The surface we are looking at has an oily middle, with arginines along one side and acidic loops along the other. It belongs to an anti-anti-sigma factor from Nonomuraea pusilla, and a 76-residue minibinder covers it with its first and third helices. Every structure and binding effect here is computed; nothing is measured.

Here is the target: MTAAGAGRRGAPAGTAPSCHLLHADDLVRVTCTRGSGPSVVRLAGEVDASNAAEVGRALARARQIDELIVLDAAGLAFVDVAGVRTLARFCREGWTRLDNVPPRMMRLLRVLNWPLV

And here is the starting binder: MESEDERQLLIDIIEMLQELLRRAVSPEDAEALRELISRVRRELEGGEEAREALIDFDQQLTKMRREVRRRRRAAR

Co-folded model of the target and the binder:
Amino acid sequence: MTAAGAGRRGAPAGTAPSCHLLHADDLVRVTCTRGSGPSVVRLAGEVDASNAAEVGRALARARQIDELIVLDAAGLAFVDVAGVRTLARFCREGWTRLDNVPPRMMRLLRVLNWPLV
Amino acid sequence: MESEDERQLLIDIIEMLQELLRRAVSPEDAEALRELISRVRRELEGGEEAREALIDFDQQLTKMRREVRRRRRAAR
């Protein structure tokens, strides 16, 4: 029996990606995948006034771990004004790239004049 | 000064409210949805859309999404 770490002498530059759950509720799952590039935070589900604050806190936790964040919204099925406000604020307050913005979110950003930086 | 984005957001709201109406199990929710749909249609058909009206309708959409889902969960 070999030691569990024999095939992984620590975590060199090619560290395998890992996935962490940052937040989950009945509307949304927020996960963070960490690897050799910037951390990718994925939103899957819905972000609205009822959970926007919790999502914002989860995003803030991800930034404490990695200063460069890619926020991936491909799985975002619904977002309202409160959700857009929270996500846009997060993107403006740090080194964040927002990918795969849904059409509804893009329209809301434009109508409300909330640029993503 | 109207934008296509404002018009499309109102259309999206109507479509989502219509889906909620199909799912509503409460007569109160169904009536509130019908009234809200009527108000959004009038704003869309009036040709003038104010950003404030859109924000209000968006808030009402979120409220109705929560209420319909809550009622459906309670009915299980």

The binder's first helix lies against the target's Arg107, Leu108 and Val111, while its third runs past the target's Asp80 and Phe78 toward Glu46. We compare each mutant with the baseline, meaning the best design so far.

## Mutant 1: S3I, D58W

Against the baseline, S3I with D58W is predicted to make a far poorer binder. Position 3 makes no lasting contact, but Asp58, on helix 3, pairs with the target's Arg104 and hydrogen-bonds to its Val81 backbone. Tryptophan trades these for contacts including the target's Phe78, Met105 and Leu108, apparently a poor exchange.

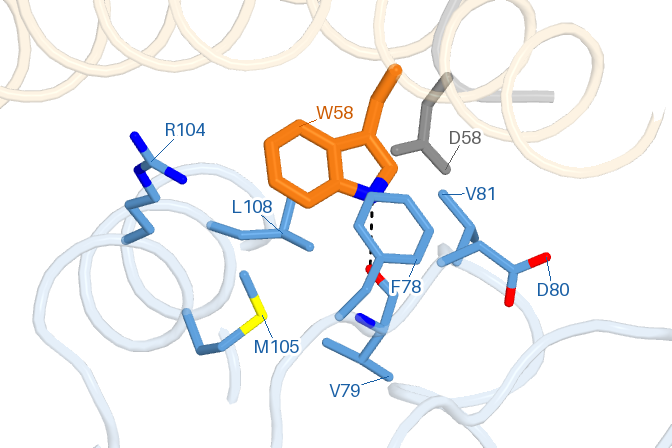
D58W near target Phe78, Val81 and Arg104, with the old side chain gray, the new one orange and target residues blue. The close-ups each come from a single predicted structure, whose polar contacts are dashed; the description keeps to bonds found in a majority of the models.

## Mutant 2: D5E, R69Q

If we make D5E and R69Q, we expect worse binding. On helix 1, Glu5 keeps the salt bridge to the target's Arg110 but leaves its Arg107. On helix 3, neutral Gln69 gives up the salt bridge to the target's Glu46. Either loss could matter.

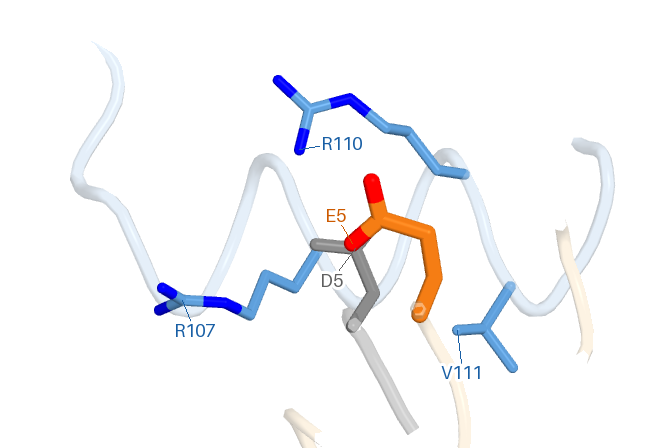
D5E beside target Arg107, Arg110 and Val111.

## Mutant 3: M16Q, L61Y, R73N

Once M16Q, L61Y and R73N are introduced, the predicted interaction weakens sharply, and the binder cannot be placed reliably. In the baseline, Met16 and Leu61 both rest against the target's Phe78, while Arg73 has no regular partner. Adding polar groups around that ring may spoil a hydrophobic contact.

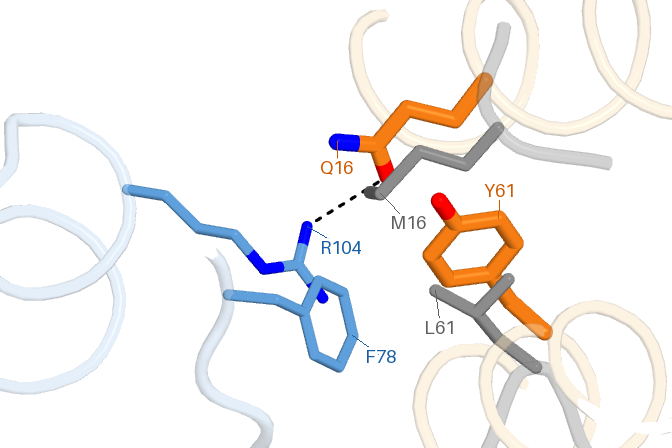
M16Q and L61Y with target Phe78 and Arg104.

## Mutant 4: I13M, M16H, V40I

With I13M, M16H and V40I present, modelled binding appears diminished. His16 still meets the target's Phe78 but loses methionine's contact with its Arg104, perhaps because a rigid ring adapts less easily. Position 13 only grazes the target, and position 40, on helix 2, stays clear, though either could affect the binder's own packing.

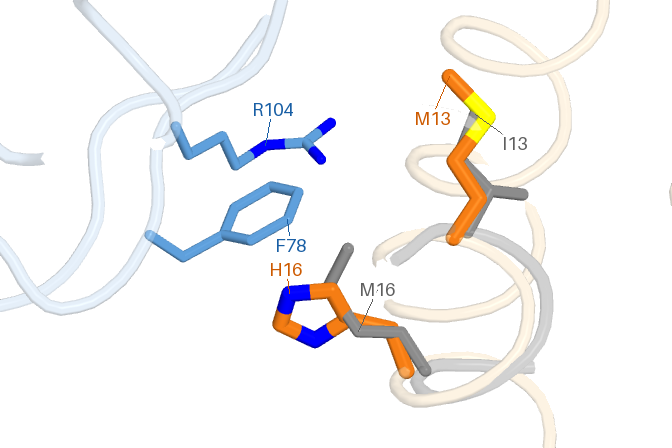
M16H and I13M near target Phe78 and Arg104.

## Mutant 5: R65Q, R73D

Here's the takeaway for R65Q with R73D: predicted binding deteriorates badly. The binder's Arg65 lies against the target's Phe78 and pairs its charged tip with the target's Glu46. Glutamine preserves only the packing. The binder's Arg66 gains a salt bridge to the target's Asp48, apparently too little to compensate, and Asp73 may add unwelcome negative charge from a distance.

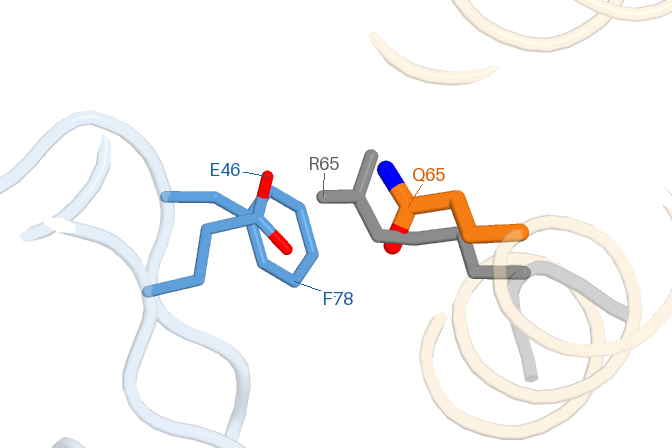
R65Q with target Glu46 and Phe78.

## Mutant 6: L54E, D58I

L54E and D58I are predicted to leave the binder far poorer than the baseline. With no dependable bound structure, we must reason from the old one. Isoleucine cannot reproduce the polar bonds of Asp58, and Glu54 would bring a charge near the target's nonpolar Val111.

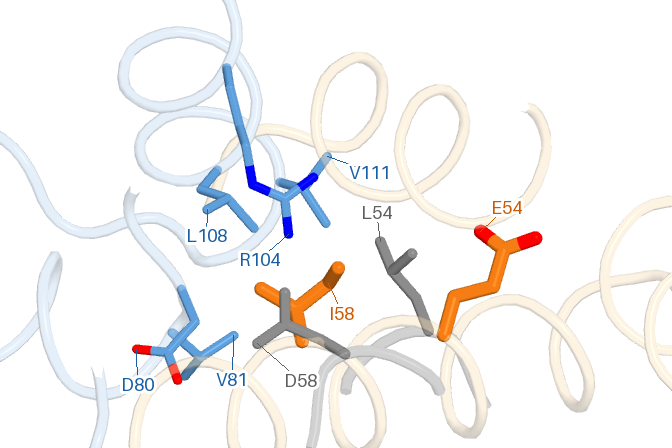
D58I and L54E overlaid on the baseline pose, near target Val81, Arg104 and Val111.

## Mutant 7: L9Y, R65L

Make L9Y and R65L, and the binder is expected to bind much worse. On helix 1, Tyr9 gains a hydrogen bond to the target's Arg104 but loses leucine's contact with its Val111. Leu65 keeps the target's Phe78 and loses its Glu46, again suggesting that packing alone is insufficient there. The binder's Leu61 also comes away from that ring.

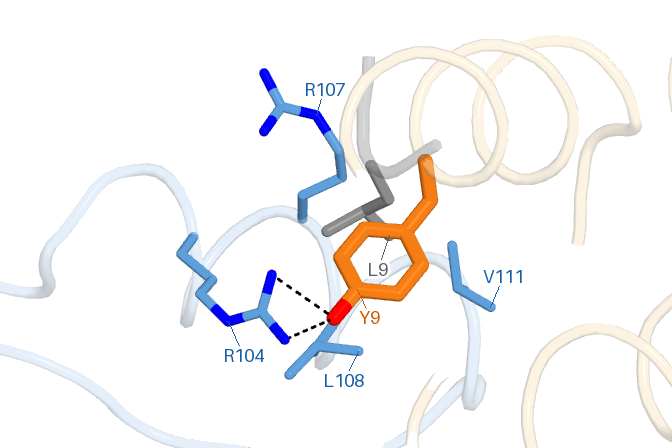
L9Y among target Arg104, Arg107, Leu108 and Val111.

## Mutant 8: T62R, R65F, R69Y

Once T62R, R65F and R69Y go in, the computed interaction weakens greatly, and its geometry becomes uncertain. These helix 3 positions face the acidic loops. Thr62 normally hydrogen-bonds to the target's Asp80, and both original arginines pair with its Glu46, which uncharged aromatic rings cannot do in the same way.

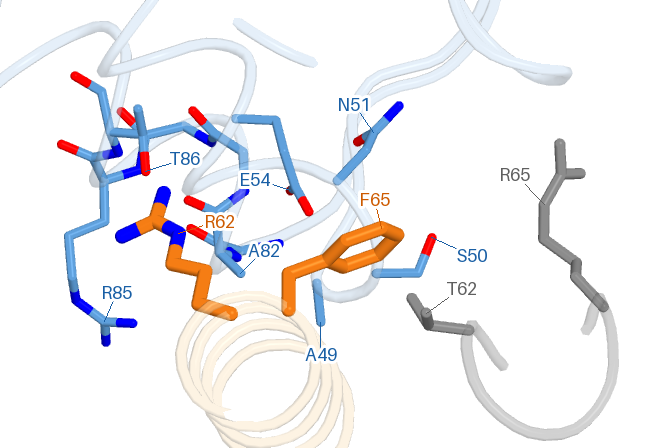
R65F and T62R overlaid on the baseline pose, with target residues including Ser50, Val81 and Arg85.

## Mutant 9: E6D, D12S, R69Y

In the presence of E6D, D12S and R69Y, predicted binding is diminished. The shorter Asp6 hardly reaches the target's Val111, Ser12 loses the salt bridge to its Arg107, and Tyr69 loses the one to its Glu46. Both helices give something up, so we cannot single out a replacement.

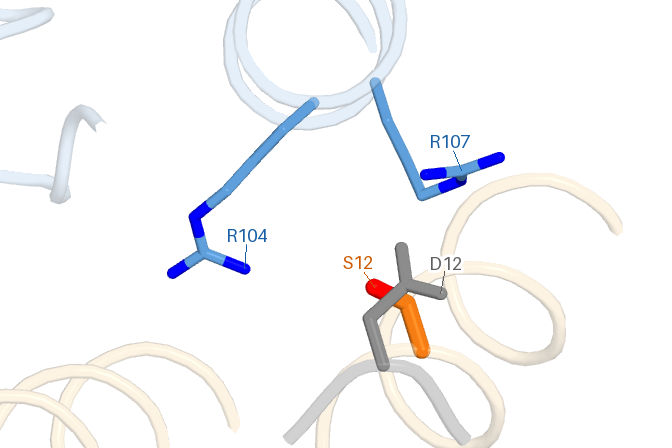
D12S beside target Arg104 and Arg107.

## Mutant 10: E6D, R51Y, T62G

The takeaway for E6D, R51Y and T62G is that computed binding deteriorates. Tyr51 exchanges a hydrogen bond to the target's Val111 backbone for packing against its Val111 and Leu112. Meanwhile Asp6 again falls short, and Gly62 loses the hydrogen bond to the target's Asp80. New contacts along helix 3 seem not to cover the cost.

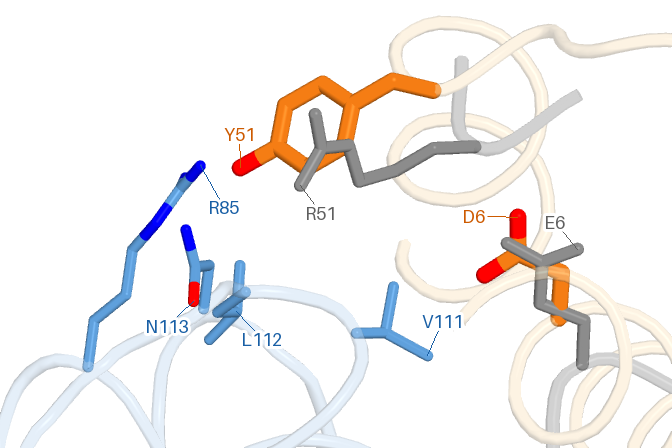
R51Y and E6D near target Val111 and Leu112.

## Mutant 11: D5Q, D58K, R66L

Relative to the baseline, D5Q, D58K and R66L are predicted to give a much poorer binder, with no trustworthy placement. Arg66 only brushes the target in the baseline, but Asp5 and Asp58 both form salt bridges. Those charges go, and Lys58 would plausibly repel the target's Arg104.

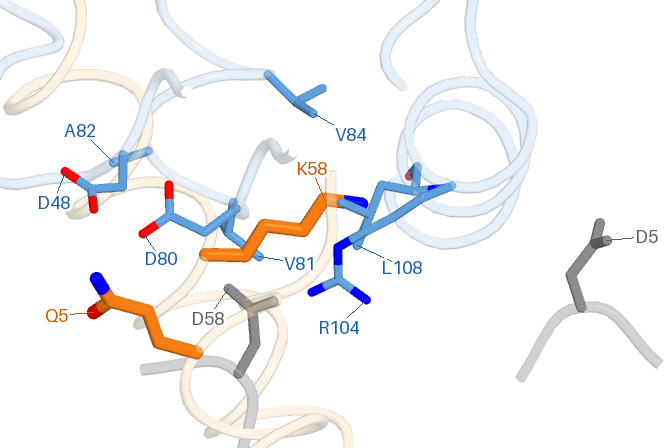
D58K and D5Q overlaid on the baseline pose, with target Asp80, Val81 and Arg104.

## Mutant 12: D5N, D58S, R73T

If we make D5N, D58S and R73T, we expect far worse binding, and the bound arrangement is unresolved. No charge is reversed this time, and the side chains stay polar. Simply removing the acidic partners of the target's Arg110 and Arg104 may be enough to do the damage.

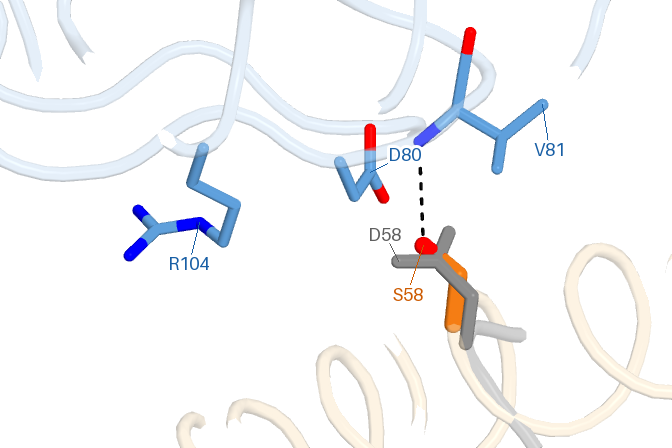
D58S near target Asp80, Val81 and Arg104.

## Mutant 13: Q8T, I13M, R51K

Once Q8T, I13M and R51K are introduced, the predicted interaction strengthens, and all three enter the baseline. Thr8 keeps glutamine's contact with the target's Arg107, and Met13 has no lasting target contact. Lys51 gives up arginine's backbone hydrogen bond and lies against the target's Val111 and Leu112. Its flexible hydrocarbon stem may suit that patch, although Tyr51 reaches the same residues in a mutant that fares worse, so the credit remains shared.

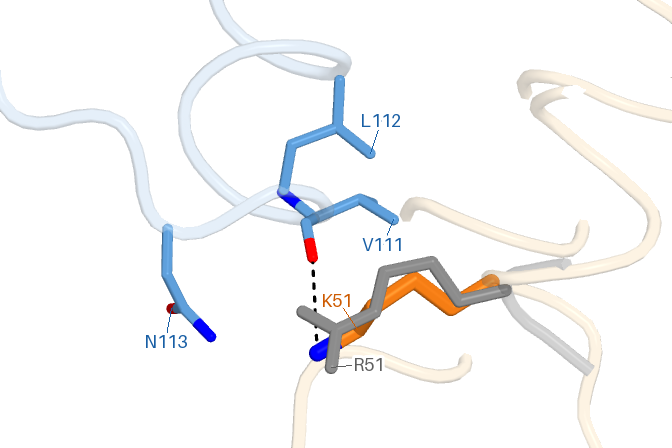
R51K beside target Val111, Leu112 and Asn113.

## Mutant 14: D5H, T8R, R65Q

With D5H, T8R and R65Q, modelled binding appears greatly diminished against the new baseline. His5 still touches the target's Arg110 but forms no salt bridge, Arg8 puts a positive charge beside its Arg107, and Gln65 loses its Glu46. Each change looks electrostatically unfavorable, even though the binder's Asp12 regains a salt bridge to the target's Arg107.

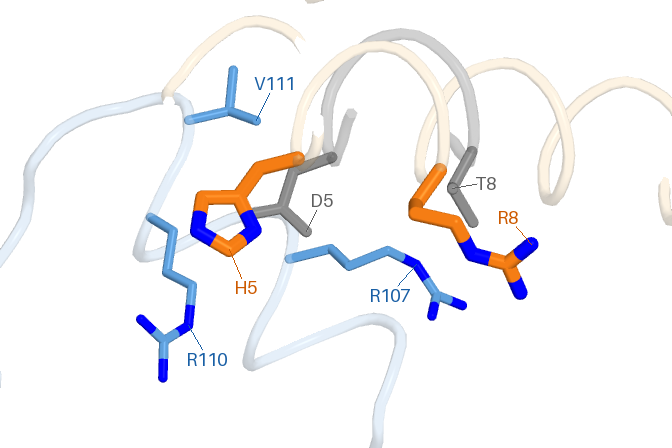
D5H and T8R with target Arg107 and Arg110.

## Mutant 15: E2Y, L9F, D58S

For E2Y, L9F and D58S, the message is that predicted binding deteriorates steeply. Tyr2 finds no regular partner, and Phe9, like tyrosine earlier, loses the target's Val111. Ser58 retains the hydrogen bond to the target's Val81 backbone but has no salt bridge to its Arg104, hinting that the hydrogen bond alone is insufficient.

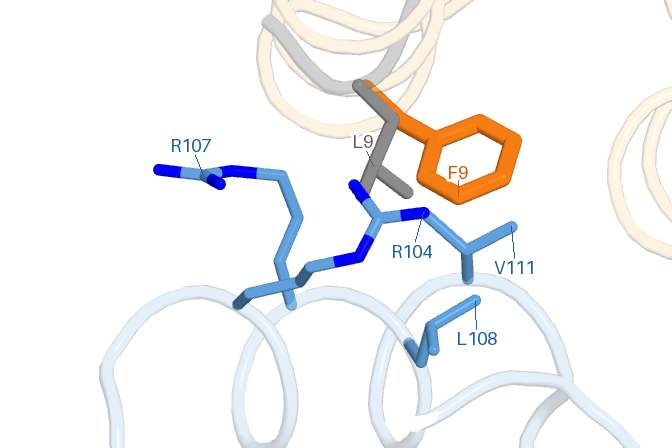
L9F near target Arg107, Leu108 and Val111.

## Mutant 16: S3L, E6Q

Against the baseline, S3L with E6Q is predicted to make a better binder, and we carry both forward. The contacts do not explain why: Leu3 makes no lasting contact, and Gln6 touches the target's Val111 less than glutamate does. Leucine generally favors helices more than serine, so a steadier first helix is one possibility.

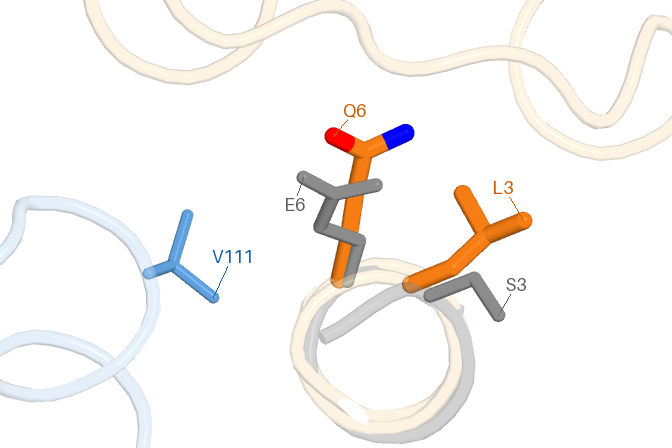
E6Q and S3L with target Val111.

## Mutant 17: D58E, R65A

If D58E and R65A are made, binding is expected to be far worse, and no convincing complex emerges. Glu58 keeps the charge, but its extra length may misplace the carboxylate. Alanine also removes the side chain that reaches the target's Glu46 and Phe78, so we cannot tell whether glutamate alone would be tolerated.

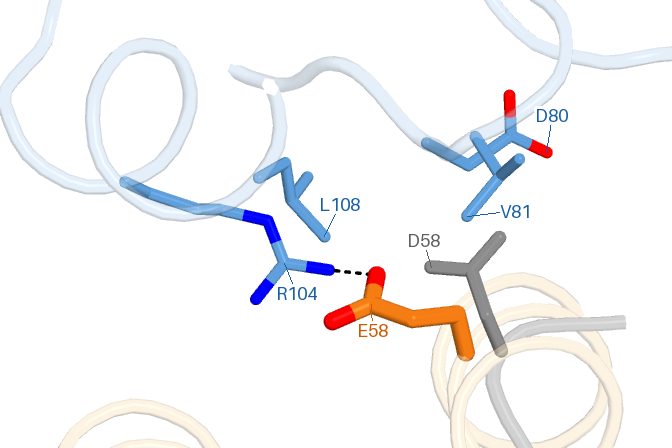
D58E near target Asp80, Val81 and Arg104.

## What this target wants

Our best design is mutant 16, which carries S3L, E6Q, Q8T, I13M and R51K. It is predicted to bind far better than the starting binder, and its interface is modelled with confidence.

Here is its sequence: MELEDQRTLLIDMIEMLQELLRRAVSPEDAEALRELISRVRRELEGGEEAKEALIDFDQQLTKMRREVRRRRRAAR

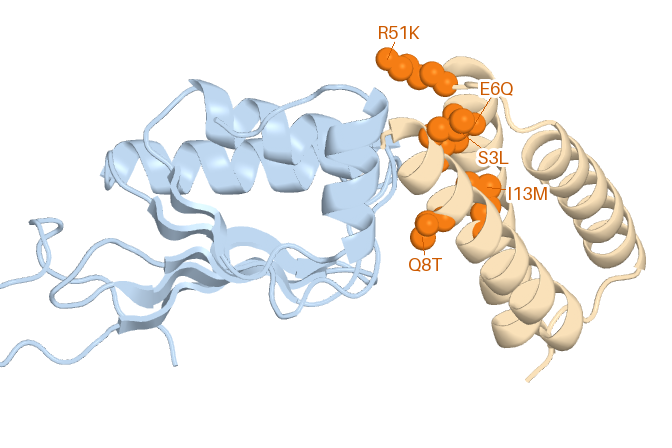
The final complex, with the target pale blue, the binder pale orange and side chains that differ from the start as orange spheres.

Because replacements always come in groups, our lessons about single positions are inferences. The predictions favor a binder that answers each charged flank with the opposite charge. That means Asp58, reaching the target's Arg104 and Val81 backbone despite its nearby Asp80, and Asp5, facing its Arg110. Across the site, it means Arg65 and Arg69 for the target's Glu46, and the small, polar Thr62 for its Asp80.

Between those flanks, the predictions favor nonaromatic, hydrophobic side chains: Leu9 against the target's Leu108 and Val111, Met16 and Leu61 around its Phe78, and Leu54 and Ile55 on its Val111 and Leu112. The gains come with changes at the edge of this interface or outside it.

They argue against aromatic rings at binder position 9, polar replacements at 16, and positive charge beside the target's arginines. Above all, they favor keeping the binder's Asp58 and Arg65, since every mutant that replaces either is predicted to bind far worse.